# Fitting two helices to the surface of archease

How can a small protein cover a greasy patch while also satisfying the charges and backbone groups around it? That was the problem posed by this site on a bacterial archease, where a partly hydrophobic helix lay beside a strand and loops rich in polar groups. Our binder was a 76-residue miniprotein.

Target sequence: MRKKFEFLPHTADFKIRVYGKNLNSLINNALSALKAFWQPKLTKKKRKIEINLEDKDLPSLIINFLSEILSQTYIKKTIFLKFKGKILEERKIKGIVLGYEFKWLKKDIKAITYHQTNLFFANGLYTFEFIIDI

Starting binder: MTEEEREREREREWRERHLRIRRALVAEKLRRYEARLAAADASDEEVEQAERMFLLALNFYRRLLAFYREVFLAPQ

This is the structural model for those sequences.
């Protein structure tokens, strides 16, 4: 069974490593990692947001996307879990993200950071590493 | 006080807490960016990353504040 993510040791923050066979699965596994960290109590109320973002390169694009998800999570009190859309030219992400409102979060995330990001593709698998502030 | 009023007050307090957290984060990221600008050994990439982190924190705080003002402080 192929891992979707793992938490790595870090002195002040939390380091996350995410895996995916393609970029869509990588993005969705990153969303799963954030949910796993938050340990939310979800309700049945569904929410949808539209995403249309651009950045200079693919690692920056992914951080920008996750930062937007973080903002929307706290604005809408919603855990976003499923991205449906396209990643174009490794510079644009466009589509929708579906989620459920939460009643509470067991943990908080202050920020998604650009610090120590790493994205590579090897043996048919994307690996993406990033740090969150907690 | 009704249950609905109690829930609204809990949401207000939760949002006020998160505003304080993000305001503190903005101050921290600004300080780190200024430190990187001043550091003789900081690369252009390190300076740029610190700037982007500051701007992300600021944008997040501003959006939370705008929502809070609209829902809890707007007179009309």
């Amino acid at each position: 069974m192929r891992k979707k993510f793992e938490f790595l040791p870090h002195t002040a923050d939390f380091k996350i490593r995410v895996y995916g066979k393609n970029l869509n699965s990588l993005i969705n596994n990153a969303l799963s990692a954030l949910k796993a960290f938050w340990q939310p109590k979800l309700t049945k109320k569904k929410r949808k947001i539209e995403i249309n973002l651009e950045d200079k390169d693919l690692p920056s694009l992914i951080i920008n996307f996750l930062s937007e998800i973080l903002s929307q999570t706290y604005i809408k009190k919603t855990i976003f879990l499923k991205f449906k859309g396209k990643i174009l030219e490794e510079r644009k992400i466009k589509g929708i993200v579906l989620g459920y409102e939460f009643k509470w979060l067991k943990k908080d995330i202050k920020a998604i950071t650009y610090h120590q990001t790493n994205l590579f593709f090897a043996n048919g698998l994307y690996t993406f590493e990033f740090i969150i502030d907690i | 006080m009704t249950e609905e009023e109690r829930e609204r007050e809990r949401e207000r307090e939760w949002r006020e807490r998160h505003l304080r957290i993000r305001r503190a984060l903005v101050a921290e990221k600004l300080r780190r960016y200024e430190a990187r600008l001043a550091a003789a050994d900081a690369s252009d990439e390190e300076v740029e990353q610190a700037e982007r982190m500051f701007l992300l924190a600021l944008n997040f705080y501003r959006r939370l504040l705008a929502f809070y003002r609209e829902v809890f402080l707007a007179p009309q």

Every structure and binding effect here was computed rather than measured, and could be mistaken.

At the start, the binder's first helix ran past target K77, Y74, D108, K110 and D133. Its second reached from target D55, K56 and Y114 to the helical patch of L70, S71, Y74 and I75. Each trial added mutations to the current lead, initially this starting binder. Mutations always refer to the binder.

## The helical patch and its surroundings

Trial 1 made Q49V and L64M, and the predicted change in binding was a decrease. In the second helix, L64 had rested against target Y74 and I75, whereas methionine reached only Y74. V49 merely grazed target Y114, where glutamine had packed. Either loosening could have mattered.

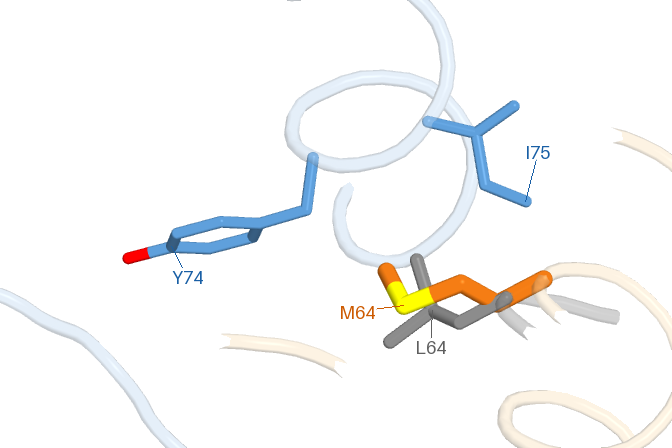
L64M beside target Y74 and I75, with the old side chain gray, the new one orange and target residues blue. Here and below, any dashes link polar atoms that lie close in one sampled model; the text counts only contacts that most of the models share.

In trial 2, with I21P, F60N and L64I present, predicted binding appeared greatly diminished. No reliable complex emerged, so we could only reason from what had been replaced. Proline probably disturbed the first helix where I21 met target K110, while asparagine offered little to the patch that F60 had covered.

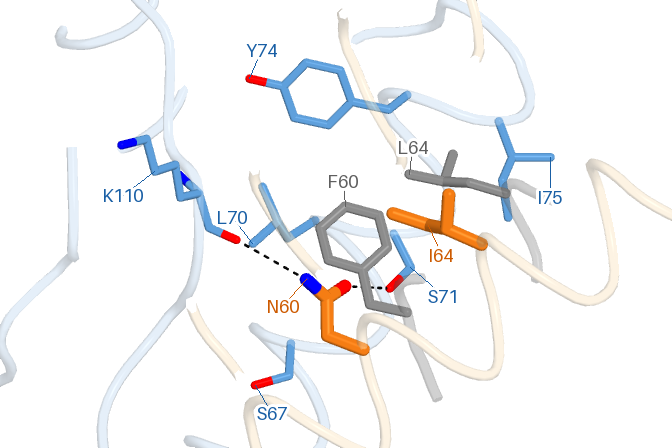
F60N and L64I near target L70, S71, Y74 and I75.

Trial 3 combined E11L, R15K and R52Q, and the computed verdict was sharply reduced binding. Again the binder's placement was uncertain. R15 had hydrogen-bonded to the backbone of target Y74 and I75, and R52 had formed a salt bridge with target D55. Lysine has fewer hydrogen-bond donors than arginine, and glutamine has no charge, so both were suspects.

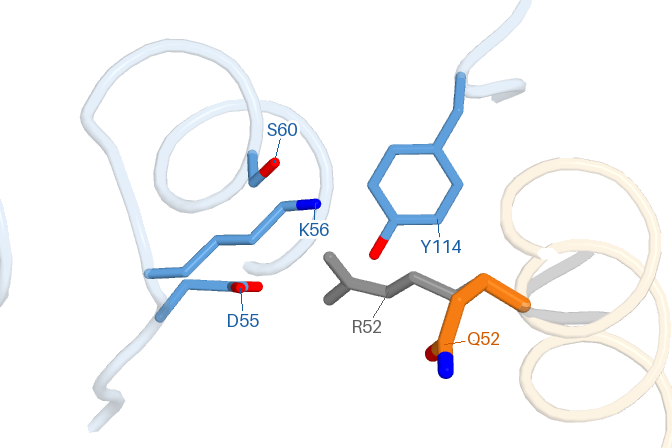
R52Q, laid onto the current lead's pose, near target D55, K56 and Y114.

For L25Y, Q49A and F60V in trial 4, the predicted change was essentially none. Y25 left target K110 to lie against A111 and hydrogen-bond to D133. Meanwhile A49 lost hold of target Y114, and the small V60 hardly reached the helical patch. Gains and losses may have cancelled.

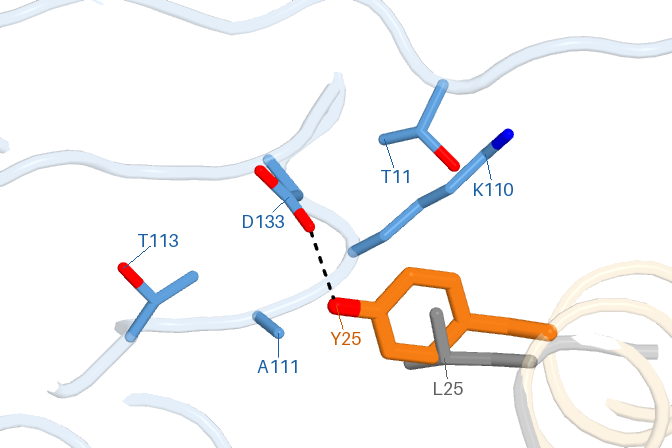
L25Y among target K110, A111 and D133.

With L56Q and F60M in trial 5, predicted binding appeared enhanced. L56 had simply leaned on target Y114. Glutamine instead hydrogen-bonded to target S67 and the backbone of I112, its amide apparently suiting this polar gap between helix and strand. M60 covered target L70, S71 and Y74, as phenylalanine had. Both mutations were carried forward into the current lead.

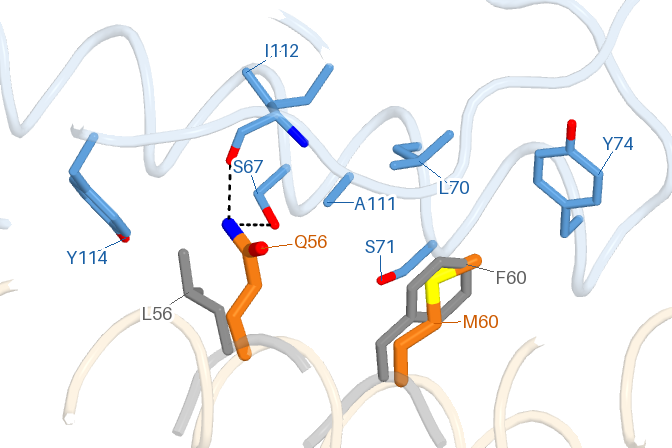
L56Q and F60M near target S67, L70, S71, Y74 and I112.

## Along the target's strand

Trial 6 introduced R15K, I21V and R22S, and the modelled verdict was much weaker binding. The complex could not be placed with confidence. R22 had hydrogen-bonded to the backbone of target I109 and K110, probably beyond a serine's reach. R15K had now featured in two large declines, though never alone.

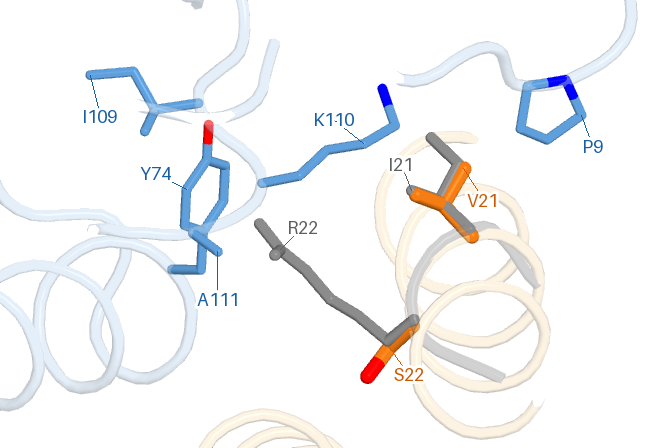
I21V and R22S near target I109, K110 and A111.

Trial 7 tried I21Y and L25F, and the predicted change was a large decrease. Both rings still lay against target K110, and F25 also reached A111 and D133. Yet binder R17 lost its salt bridge to target D108, and the second helix shed contacts too. Perhaps the two bulky rings shifted the whole binder.

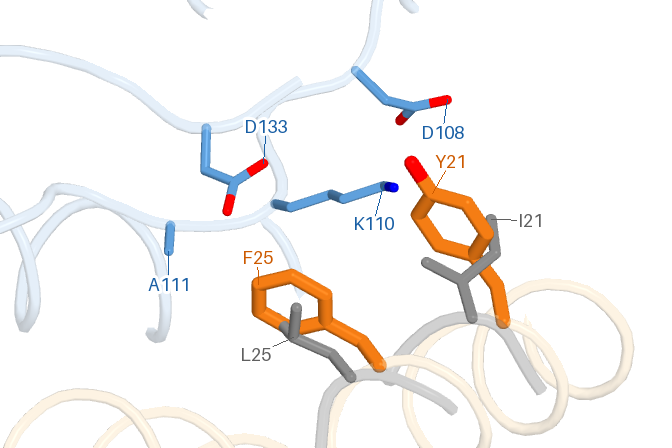
I21Y and L25F beside target D108, K110, A111 and D133.

In the presence of M53S and Q56Y, in trial 8, predicted binding appeared strongly diminished. M53 had covered target T113 and Y114, but serine only brushed Y114. Y56 hydrogen-bonded to target Y114 while giving up glutamine's bonds to S67 and I112. Losing that link between helix and strand was a plausible cause.

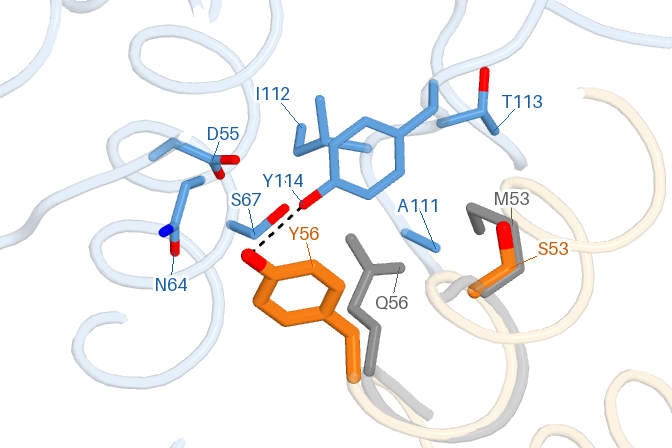
M53S and Q56Y near target S67, I112, T113 and Y114.

## Around Y74, I75 and K110

The computed verdict on trial 9, with R15Y, Q49N and F67Y, was roughly unchanged binding. Y15 kept the hydrogen bond to target I75's backbone and packed against I75 and K77, perhaps offsetting the lost bond to Y74. N49 and Y67 behaved like their predecessors. The current lead stayed.

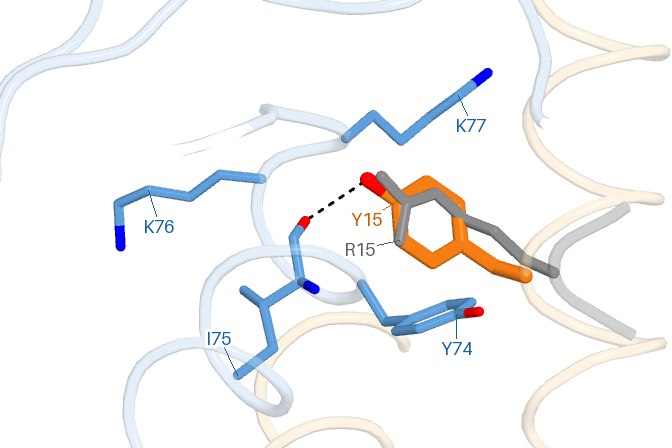
R15Y beside target Y74, I75 and K77.

For trial 10, with M53F, Q56F and F67H, the predicted change was a steep decrease. There was no dependable pose to inspect. Phenylalanine could not make Q56's hydrogen bonds, and two new rings a helical turn apart may have crowded the target strand.

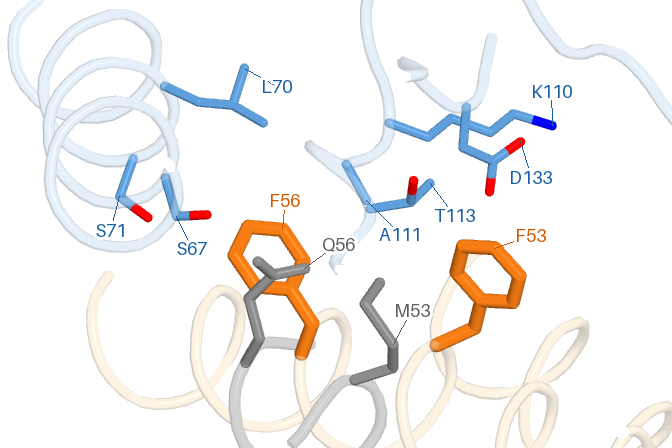
M53F and Q56F near target S67, A111 and T113.

With M60F and F67H in trial 11, predicted binding appeared diminished. F60 touched the same target residues as methionine. H67 still lay against target I75 and added a hydrogen bond to its backbone, but binder R15 lost its bonds to the backbone of Y74 and I75. Histidine may have competed with that arginine.

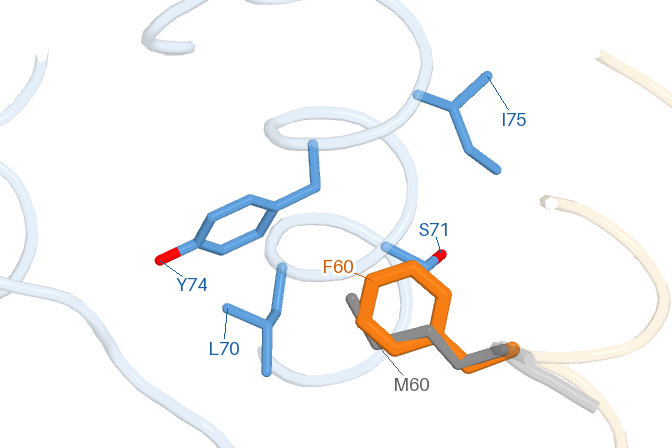
M60F against target L70, S71, Y74 and I75.

Trial 12 brought R22W, R32N and Q49L, and the modelled verdict was about the same binding. W22 lost arginine's bond to target I109, but kept the one to K110's backbone and packed on Y74. L49 settled against target Y114 and H115, while position 32 remained out of contact. Lost contacts elsewhere may have balanced the new packing, and nothing was kept.

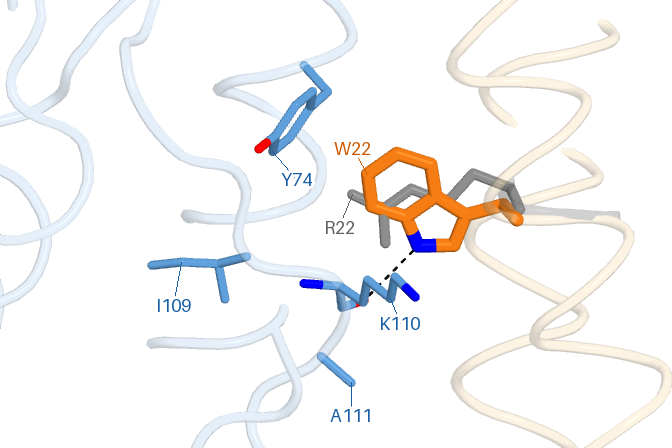
R22W among target Y74, I109 and K110.

In trial 13, the predicted change for A39S and M60F was negligible. Position 39 sat in a binder loop with no lasting target contact, and F60 again covered the same patch. This came close to testing position 60 alone. It pointed to L56Q as the likely source of the gain in trial 5, and F67H as the likely source of the loss in trial 11.

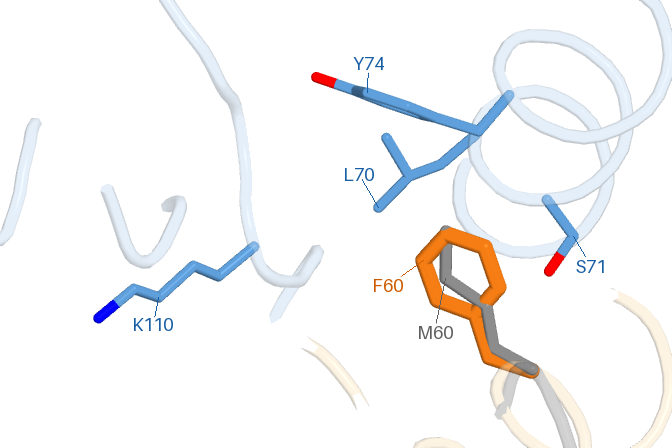
M60F near target L70, S71 and Y74.

## The Y114 loop and the charged rim

With R22K, M53L and Q56L in trial 14, predicted binding appeared severely diminished. No trustworthy arrangement was found. Leucine removed Q56's hydrogen-bonding groups, but the starting binder had docked with leucine there, so R22K or M53L probably contributed.

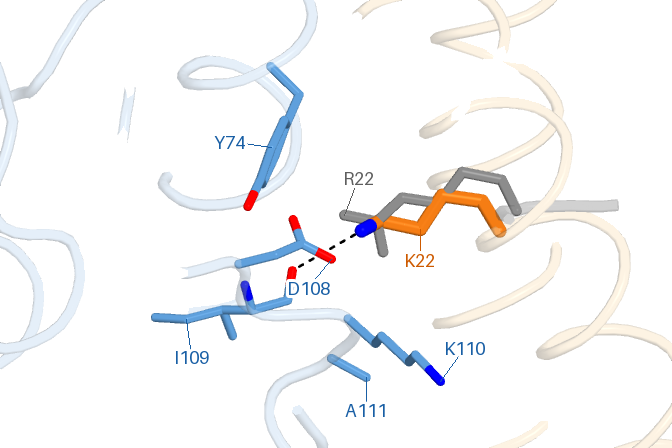
R22K near target D108, I109 and K110.

The computed verdict on E11D, Q49N and M53D, in trial 15, was improved binding. E11 had only packed against target K77, whereas D11 formed a salt bridge with it. D53 kept contact with target T113 and hydrogen-bonded to the backbone of Y114, and N49 packed against Y114 and H115. The new polar pairings offered a plausible explanation, though neither was tested alone. All three mutations joined the current lead.

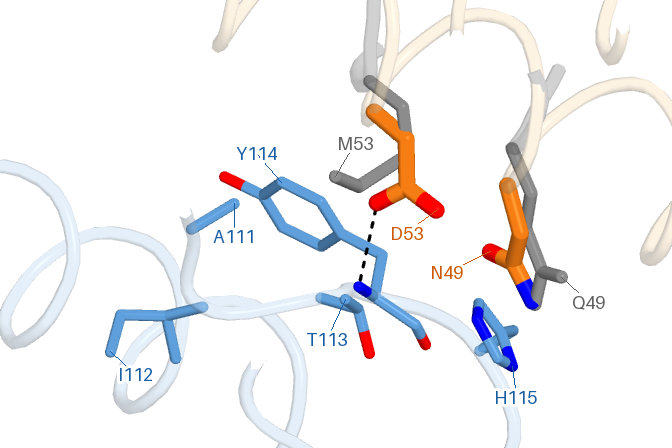
Q49N and M53D beside target T113, Y114 and H115.

For R17Y and R22E in trial 16, the predicted change was a decrease. Y17 gave up the salt bridge to target D108. E22 lost the hydrogen bond to target I109, as we would expect when a carboxylate replaces a donor facing a backbone carbonyl. Binder L64 also slipped off the helical patch.

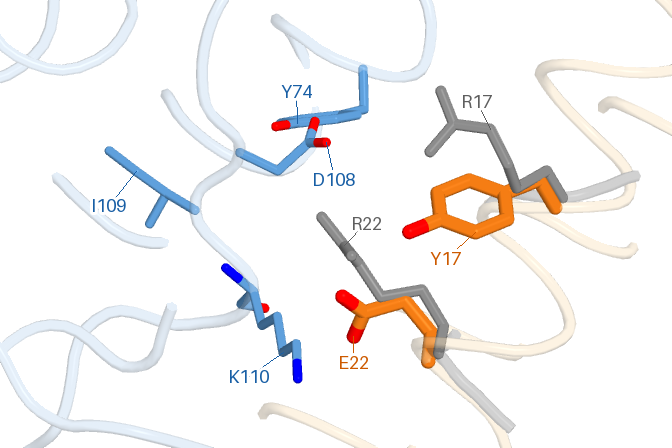
R17Y and R22E near target D108, I109 and K110.

In the presence of R15Q, L25A and K29T, in trial 17, predicted binding appeared greatly diminished. Q15 preserved the hydrogen bonds to target Y74 and I75 but left K77, and A25 still touched K110. T29 lost the salt bridge to target D133. That was the clearest suspect, although the contacts did not fully explain so large a drop.

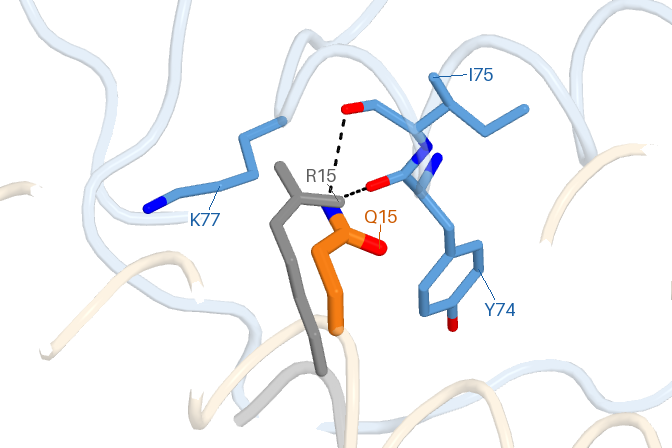
R15Q beside target Y74, I75 and K77.

## What the site asked for

The best design came from trial 15, carrying E11D, Q49N, M53D, L56Q and F60M. It was predicted to bind better than the start, with a confidently modelled interface.

Final binder: MTEEERERERDREWRERHLRIRRALVAEKLRRYEARLAAADASDEEVENAERDFLQALNMYRRLLAFYREVFLAPQ

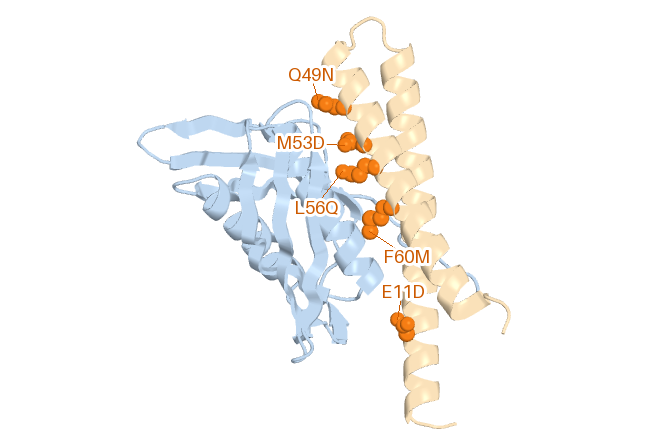
The final complex, with the target pale blue, the binder pale orange and side chains changed from the start as orange spheres.

The predictions favored hydrophobic cover over target Y74 and I75, supplied by binder W14, methionine or phenylalanine at 60, L64 and F67. Beside it they favored polar partners: Q56 linking target S67 to I112, D53 at the backbone of Y114, and R15 and R22 reaching other backbone groups. Those two arginines could give way to tyrosine and tryptophan respectively, within combinations that held level.

Around the rim, the favored design paired binder D11, R17, K29, R52 and R63 with target K77, D108, D133, D55 and E68 respectively. Position 49 tolerated several side chains.

As for what to avoid, with the caution that mutations came in groups, the predictions disfavored paired rings at 21 and 25, aromatics at 56, histidine at 67, lysine at 15 or 22, and stripping the first helix of its salt bridges.